# Side-chain edits to a minibinder against SarZ

The starting design is a 65-residue minibinder whose two helices lie against the HTH-type transcriptional regulator SarZ from Peptostreptococcus. All structures and outcomes described here are computed predictions, and none has been measured experimentally.

Target sequence: MKNQDKNLYYAISRTINMIQRDAEKIFSKYDLTRGQFSIMEVLHKNGESSIGNVQETILMTGGNIPVIVNNLIKKGLLVRKQDEADRRRYLLSLTDAGNNLISKVIPEHDALIKEFFSSVGSNEKNTLINIFNDLSAK

Starting binder sequence: HLTPAEREAGVDRVKDLFEEVLDEAVAVQDRIENGDGDEAELRAELQALMDTRSALAEILRALRQ

The predicted pose of the binder on its target:
């Protein structure tokens, strides 16, 4: 009973560590951190967004969003502009260079995830997704 | 027990503050990186902004369930 819960926790932990380690190799190849990739991926998917919307969409916790945003701006991958509709607000968007870069990284990251879970059947995936969604909704 | 309208209005107000705090945090971080001002004071200000961001995020979660 108690051993089964711990064994599940450790299996999840090992699995997450493995896929994140391999993902870091992809990000490093493109001179990106996980945090930088996450912000760029959100902006690529959702388009121009406020920093608050980006912060709320990113699944990572504890990241220093102001540092990451400024680093991406310095790399020429992100721009921060005043919102013309509300000049007290700023909007984030990818530059052409940022879009070109993330368009290369996303397919590699997607392929890693697909290969990692390739031995798990569709029904098993759906069951796991439902279980984890229920646990995290608490 | 908040009504749906009261809950929505609260979310809007807290979201506005959340955006203001994050926008200011980016500006303070930029000043630190450019050496524009007293670094110790700027880092203390940045820490206070990020603490406020965390508190506002908790309030948003509570309002949205």
């Amino acid at each position: 009973m108690k051993n089964q819960d711990k064994n599940l926790y450790y299996a999840i932990s090992r699995t997450i560590n493995m896929i994140q380690r391999d993902a870091e190799k992809i990000f490093s190849k493109y001179d990106l951190t996980r945090g930088q990739f996450s912000i760029m991926e959100v902006l690529h998917k959702n388009g121009e967004s406020s920093i608050g919307n980006v912060q709320e969409t990113i699944l990572m916790t504890g990241g220093n969003i102001p540092v990451i945003v400024n680093n991406l701006i310095k790399k020429g991958l992100l721009v921060r502009k005043q919102d013309e509709a509300d000049r007290r607000r700023y909007l984030l968007s990818l530059t052409d260079a940022g879009n070109n870069l993330i368009s290369k990284v996303i397919p590699e990251h997607d392929a890693l995830i697909k290969e990692f879970f390739s031995s798990v059947g569709s029904n098993e995936k759906n069951t796991l997704i439902n279980i984890f969604n229920d646990l995290s909704a608490k | 027990h908040l009504t749906p309208a009261e809950r929505e209005a609260g979310v809007d107000r807290v979201k506005d503050l959340f955006e203001e705090v994050l926008d200011e945090a980016v500006a303070v971080q930029d000043r630190i990186e450019n050496g524009d001002g007293d670094e110790a004071e700027l880092r203390a200000e940045l820490q206070a902004l990020m603490d406020t961001r965390s508190a506002l995020a908790e309030i948003l979660r509570a309002l949205r369930q």

Helix 1 supplies most of the interface. Binder Lys15 and Phe18 meet the target helix bearing Gly52 and Glu56, while binder Glu19 and Leu22 sit by target Arg89 and Ile51, respectively. Farther along, helix 1 passes target Pro66, Val67, Asn70 and Lys74. From helix 2, binder Met50, Arg53 and Arg64 reach target Pro66, Gln55 and Glu56, respectively. Every edit is made in the binder, and each variant is built on and compared with the current lead, initially this design.

## Arginine 53 to tryptophan

With arginine 53 changed to tryptophan, the variant is expected to be a stronger binder. The arginine, on helix 2, offers only a hydrogen bond to target Gln55. Tryptophan also bonds to Gln55 and rests against target Ile51, Gly63, Ile65 and Pro66, so the gain probably comes from covering this largely nonpolar patch. The pose shifts too: binder Asp12 and Asp16 form salt bridges with target Arg89 and Arg88, respectively, while binder Glu19 loses its hydrogen bonds to target Ser50 and Gly52. This variant becomes the current lead.

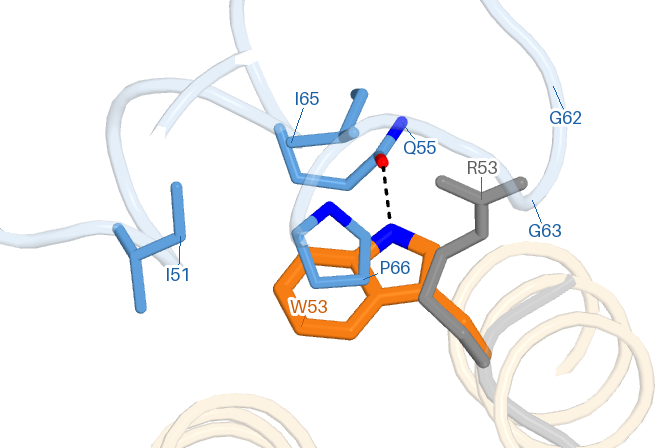
Arginine 53 (gray) to tryptophan (orange) beside target Ile51, Gln55, Ile65 and Pro66 (blue), with the old binder overlaid on the new pose. Only one of the repeated predictions is pictured each time, with dashes for its possible hydrogen bonds; the text follows the consensus of the predictions, so the two can differ.

## Lysine 15 to tyrosine and glutamine 29 to methionine

Changing lysine 15 to tyrosine and glutamine 29 to methionine is expected to give a stronger binder. Both lie on helix 1. The tyrosine trades lysine's salt bridge to target Glu56 for a hydrogen bond, keeps a bond to target Asn53, and spreads across target Gly52, Asn53, Glu56 and Arg89. The methionine gives up glutamine's hydrogen bonds to target Asn70 and Asn71 but stays against Val67 and Asn70. Broader ring contact and a nonpolar partner for the valine could each help, although their effects are not separated. Both edits are carried forward in the current lead.

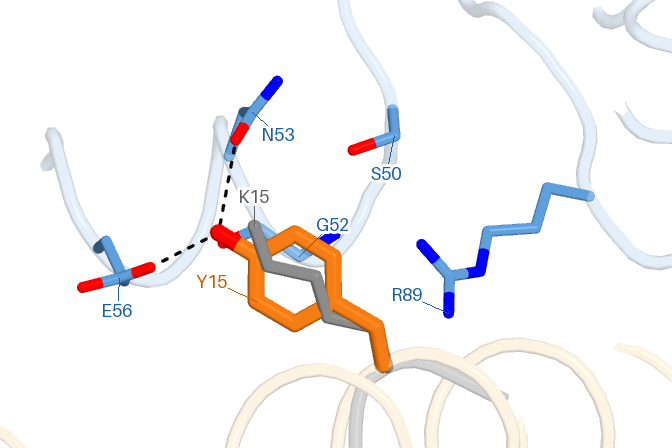
Lysine 15 to tyrosine, with target Gly52, Asn53, Glu56 and Arg89.

## Phenylalanine 18 to histidine and aspartate 30 to glutamate

The variant combining phenylalanine 18 to histidine with aspartate 30 to glutamate is expected to be a much weaker binder. In the current lead, Phe18 covers target Gly52 and Gln55, and binder Asp30 pairs with target Lys74. The variant cannot be placed reliably, so its contacts are unknown. Because glutamate preserves the charge, the more polar ring at position 18 seems the likelier cause. Neither edit is kept.

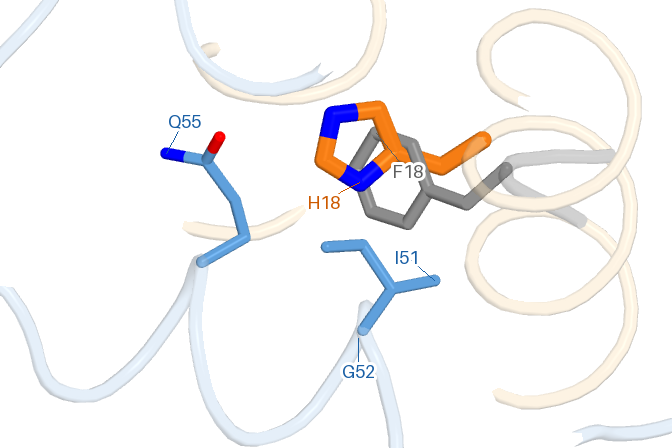
Phenylalanine 18 to histidine near target Ile51, Gly52 and Gln55, with the variant overlaid on the earlier pose.

## Leucine 22 to histidine and leucine 60 to tyrosine

A much weaker binder is expected from leucine 22 to histidine together with leucine 60 to tyrosine. The histidine retains leucine's neighbors, target Ile51, Pro66 and Arg80, and the tyrosine adds a hydrogen bond to the existing contact with target Glu56. However, binder Tyr15 no longer rests against target Asn53 and Glu56. A polar ring may suit the surroundings of position 22 poorly, but the bulkier residue at position 60 could also contribute. The pair is dropped.

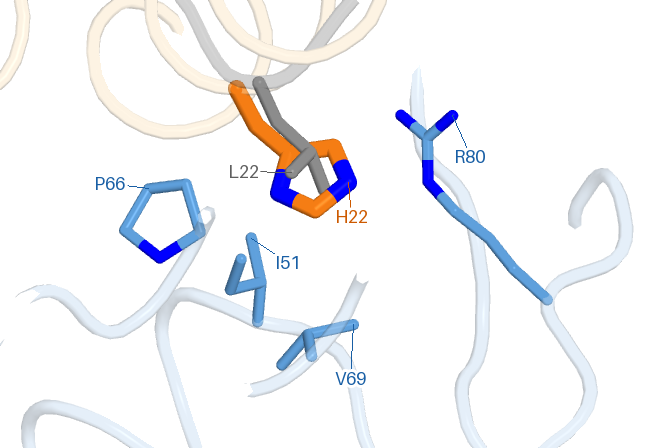
Leucine 22 to histidine, with target Ile51, Pro66, Val69 and Arg80.

## Isoleucine 32 to leucine

Isoleucine 32 to leucine leaves predicted binding about the same. Neither side chain at this helix 1 position makes lasting contact with the target. Binder Met50, Trp53 and Ser54 lose contacts with target Gly63, apparently at little cost. The current lead keeps isoleucine.

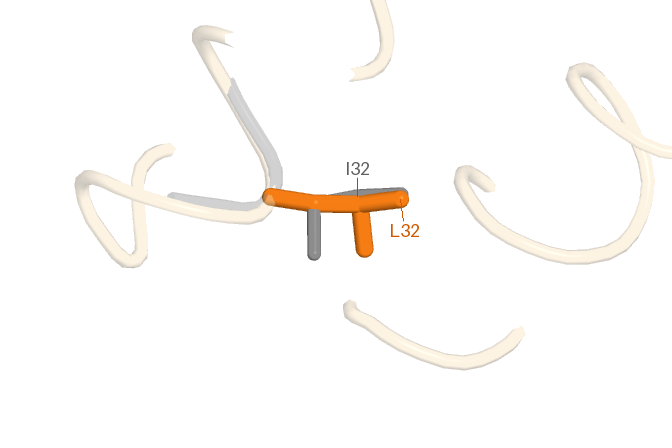
Isoleucine 32 to leucine, with no target residue near enough to show.

## Methionine 29 to histidine and arginine 64 to asparagine

Methionine 29 to histidine, paired with arginine 64 to asparagine, is expected to make a much weaker binder. The histidine still touches target Val67 and now hydrogen-bonds to Asn70 instead of lying against it. Near the end of helix 2, the asparagine replaces a salt bridge to target Glu56 with a hydrogen bond. Losing the charge pair, the flexible nonpolar methionine, or both may be responsible. Neither edit is retained.

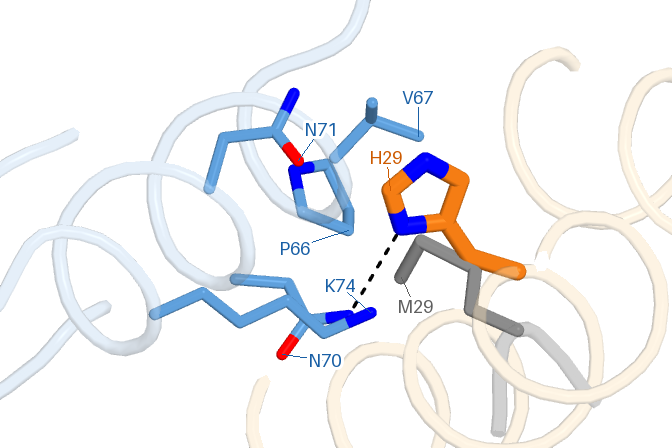
Methionine 29 to histidine, with target Pro66, Val67 and Asn70.

## Proline 4 to glutamate

After proline 4 is changed to glutamate, the variant is expected to be a comparable binder. The position lies at the start of helix 1, and neither residue engages the target steadily, which probably explains the indifference to added charge. Proline stays.

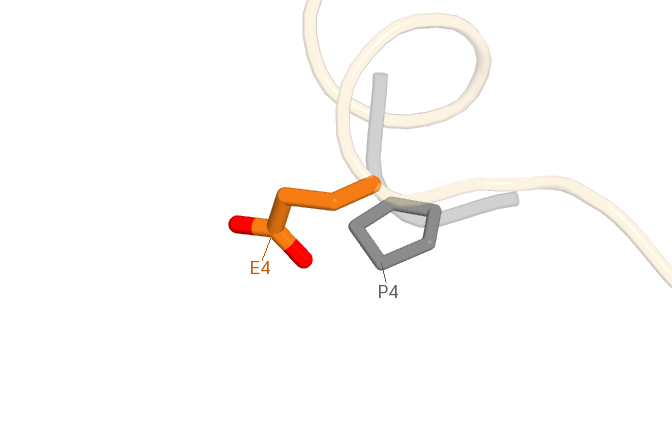
Proline 4 to glutamate, too far from the target for any of its residues to appear.

## Valine 11 to alanine and leucine 22 to glycine

Together, valine 11 to alanine and leucine 22 to glycine are expected to yield a much weaker binder. Position 11 has no persistent target contact before or after. The glycine only grazes target Ile51 and Pro66 and loses Arg80, while binder Tyr15 loses its hydrogen bond to target Glu56. Removing leucine probably leaves a gap in the interface, and glycine may also destabilize the helix, though neither edit is tested alone. The current lead stands.

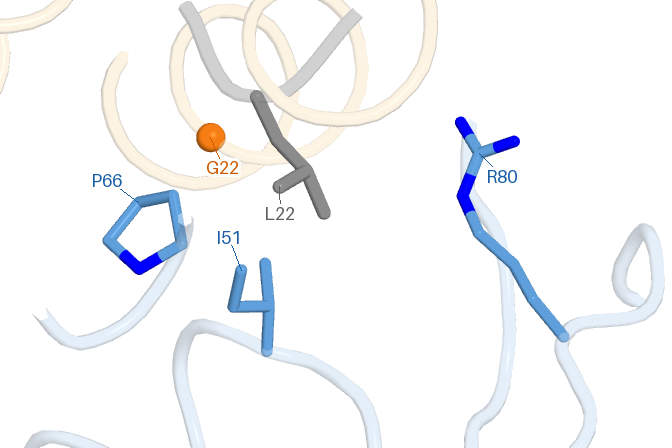
Leucine 22 to glycine, with target Ile51, Pro66 and Arg80.

## Glutamate 19 to leucine and leucine 60 to arginine

This variant changes glutamate 19 to leucine and leucine 60 to arginine, and is expected to be a far weaker binder. In the current lead, Glu19 forms a salt bridge with target Arg80, hydrogen-bonds to the backbone of target Tyr90, and touches target Ile51 and Arg89. Binder Leu60 lies against target Glu56. No trustworthy pose emerges for the variant. Leucine cannot reproduce glutamate's polar bonds, which is a plausible cause, but the arginine may also matter. Both edits are discarded.

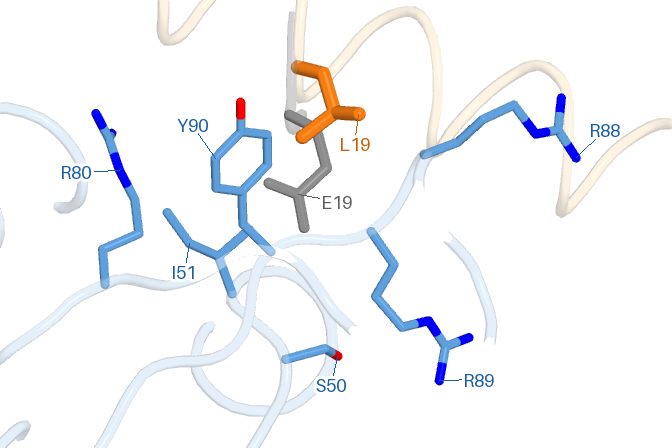
Glutamate 19 to leucine, with target Ile51, Arg80, Arg89 and Tyr90.

## Tyrosine 15 to aspartate and serine 54 to asparagine

With tyrosine 15 to aspartate and serine 54 to asparagine, a much weaker binder is expected. The tyrosine's broad contact shrinks to a glancing touch on target Gly52. The asparagine merely brushes target Gly63, losing serine's hydrogen bond to its backbone. Binder Asp12 and Asp16 also lose bonds to target Arg89, which suggests that this part of helix 1 sits less securely without the ring. Neither edit is adopted.

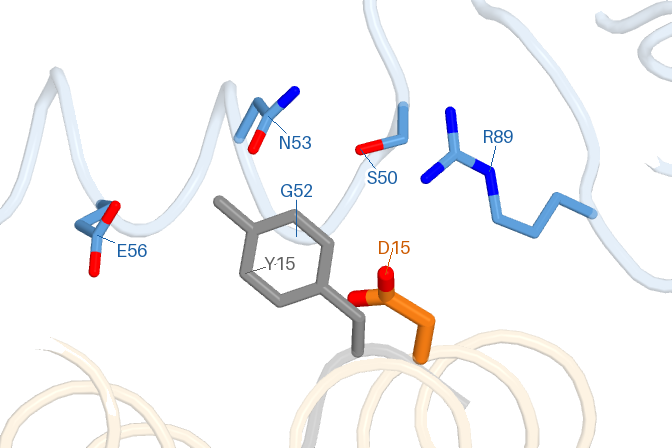
Tyrosine 15 to aspartate, with target Gly52, Asn53, Glu56 and Arg89.

## Aspartate 16 to tryptophan and valine 26 to leucine

Aspartate 16 to tryptophan plus valine 26 to leucine gives a binder of similar expected strength. The tryptophan forfeits salt bridges to target Arg88 and Arg89 and finds no stable partner. The leucine keeps valine's contact with target Asn70 and extends to Arg80. Either the gains offset the losses, or those salt bridges contribute little. The edits are not carried forward.

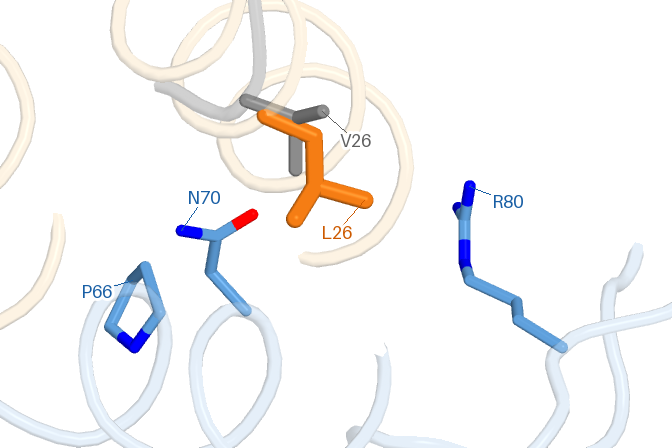
Valine 26 to leucine, with target Pro66, Asn70 and Arg80.

## Tyrosine 15 to tryptophan

Changing tyrosine 15 to tryptophan is expected to produce a weaker binder. The new ring covers the same target residues and hydrogen-bonds to Glu56, but no longer to Asn53. Nearby, binder Phe18 loses contact with target Gly52. The larger ring may fit less well and disturb its neighbor. Tyrosine remains in the current lead.

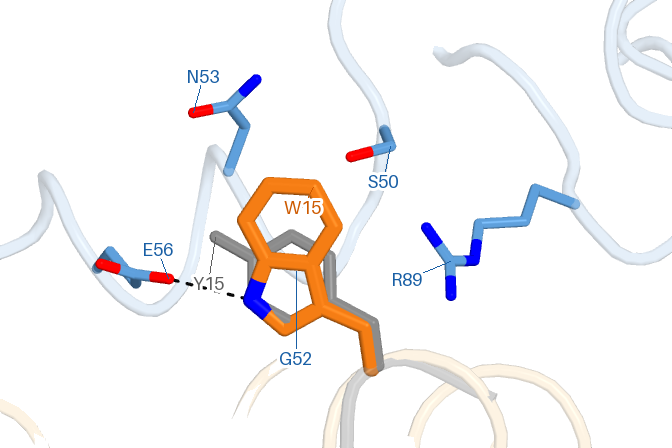
Tyrosine 15 to tryptophan, with target Gly52, Asn53, Glu56 and Arg89.

## Serine 54 to aspartate

Little change in binding is expected from serine 54 to aspartate. Both residues hydrogen-bond from helix 2 to the backbone of target Gly63, although binder Trp53 loses its contact with that glycine. This target loop appears to accept either short polar side chain. Serine is retained.

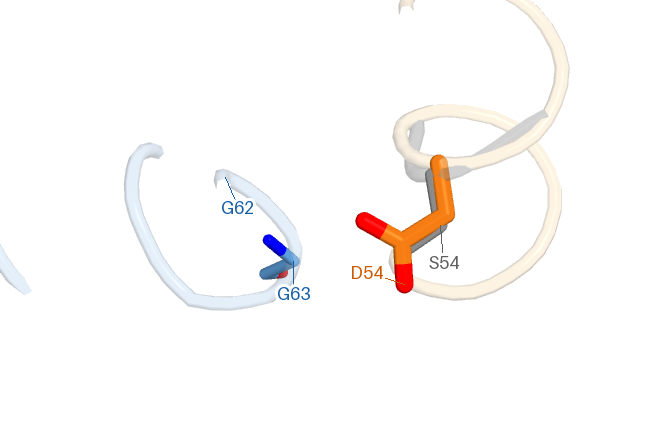
Serine 54 to aspartate, with target Gly62 and Gly63.

## Tyrosine 15 to phenylalanine

The tyrosine 15 to phenylalanine variant is expected to be about as strong a binder as the current lead. The ring still lies over target Gly52, Asn53 and Arg89, but loses the hydrogen bond to Asn53 and all contact with Glu56. This suggests that the ring matters more than the hydroxyl, and that tryptophan's penalty reflects its size or shape more than a missing bond. The current lead is unchanged.

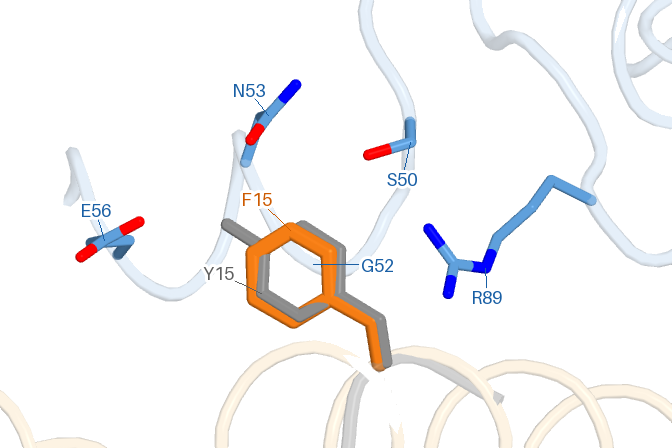
Tyrosine 15 to phenylalanine, with target Gly52, Asn53, Glu56 and Arg89.

## Phenylalanine 18 to glutamine and methionine 29 to tyrosine

Combining phenylalanine 18 to glutamine with methionine 29 to tyrosine is expected to give a far weaker binder. The original residues cover target Gly52 and Gln55, and target Val67 and Asn70, respectively. The variant's placement is too uncertain for new contacts to explain the result. As with histidine, a polar replacement for binder Phe18 is suspect, but the second edit again prevents firm attribution. Neither is kept.

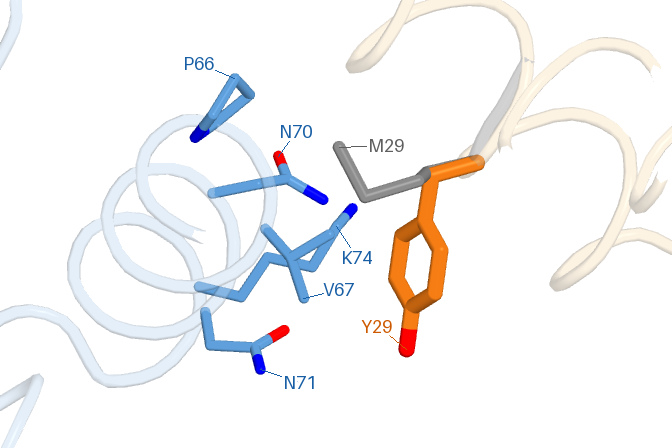
Methionine 29 to tyrosine near target Val67, Asn70 and Asn71, with the variant overlaid on the earlier pose.

## Leucine 22 to histidine and aspartate 30 to asparagine

A weaker binder is expected when leucine 22 to histidine accompanies aspartate 30 to asparagine. The histidine keeps leucine's contacts and adds a hydrogen bond to target Arg80, while the neutral asparagine loses the salt bridge to target Lys74. Binder Glu19 also loses contact with target Ile51. Both His22 variants fall behind, consistent with a preference for leucine, and their different penalties suggest that the accompanying edits matter too. The pair is set aside.

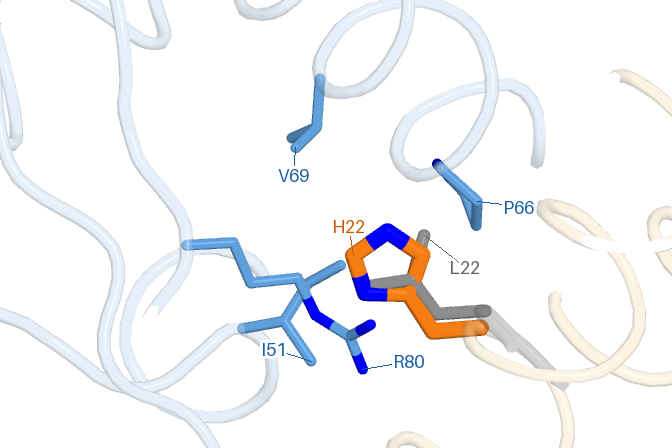
Leucine 22 to histidine, beside target Ile51, Pro66, Val69 and Arg80.

## Leucine 22 to glutamate

On its own, leucine 22 to glutamate is expected to make a much weaker binder. The glutamate gains a salt bridge to target Arg80 and stays against Ile51, but loses Pro66. Binder Asp12 and Asp16 also lose bonds to target Arg89. The new charge pair probably cannot repay the cost of placing a carboxylate among nonpolar side chains. Leucine stays.

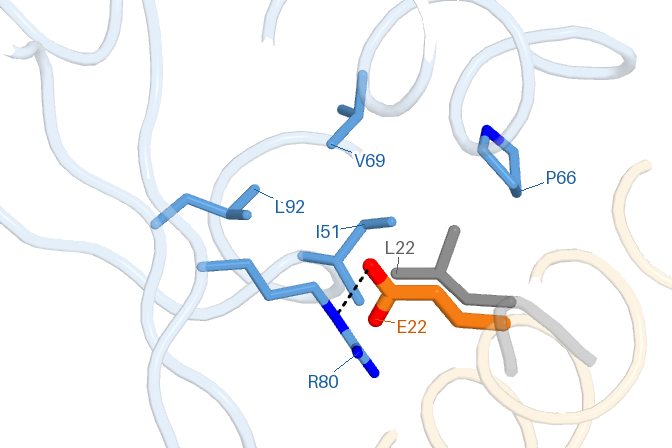
Leucine 22 to glutamate, with target Ile51, Pro66, Val69, Arg80 and Leu92.

## Tyrosine 15 to glutamate and methionine 29 to alanine

The variant with tyrosine 15 to glutamate and methionine 29 to alanine is expected to be a much weaker binder. The glutamate hydrogen-bonds to target Ser50 and the Gly52 backbone and still touches Arg89, but leaves Asn53 and Glu56. The alanine falls short of target Val67 and Asn70, and binder Arg64 loses its salt bridge to target Glu56. Reduced coverage at either edited site could outweigh the new bonds. Neither edit is adopted.

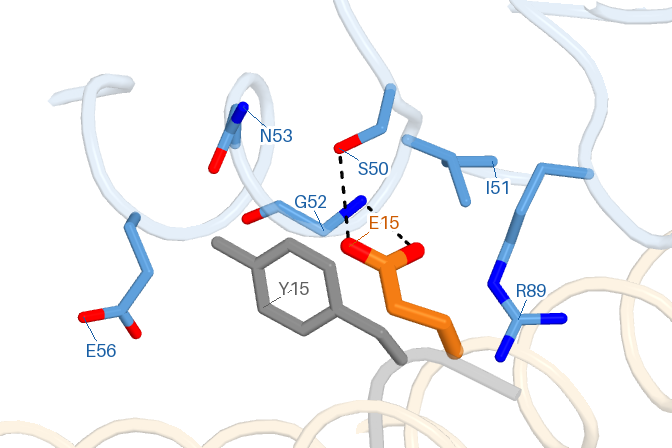
Tyrosine 15 to glutamate, with target Ser50, Gly52, Asn53, Glu56 and Arg89.

## The resulting design

The best design overall carries arginine 53 to tryptophan, lysine 15 to tyrosine and glutamine 29 to methionine. It is expected to be a much stronger binder than the starting design, and its interface is predicted with confidence.

Final binder sequence: HLTPAEREAGVDRVYDLFEEVLDEAVAVMDRIENGDGDEAELRAELQALMDTWSALAEILRALRQ

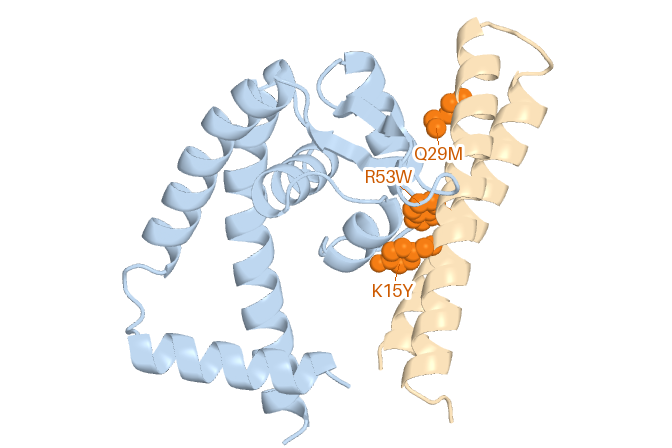
The whole final complex, with the target pale blue, the binder pale orange and the side chains that differ from the start as orange spheres.

## What SarZ wants from a binder

The predictions favor aromatic and nonpolar coverage of the target helices bearing Ile51 and Pro66. The clearest gain comes from tryptophan at binder position 53, which spans them while hydrogen-bonding to target Gln55. Binder position 15 favors tyrosine or phenylalanine over tryptophan, and position 22 favors leucine. With less certainty, because the evidence comes from paired edits, the predictions also support binder Phe18 and Met29 for nonpolar contact, Glu19 opposite target Arg80, and binder Arg64 opposite target Glu56.

The edits tried alone at binder positions 4, 32 and 54 make little predicted difference. The choices to avoid are glutamate at position 22 and, judging from paired edits, histidine or glycine there, an acid at position 15, a polar residue at position 18, and loss of the charge at position 19 or 64. In these predictions, a new hydrogen bond or salt bridge does not make up for losing a well-fitted nonpolar side chain.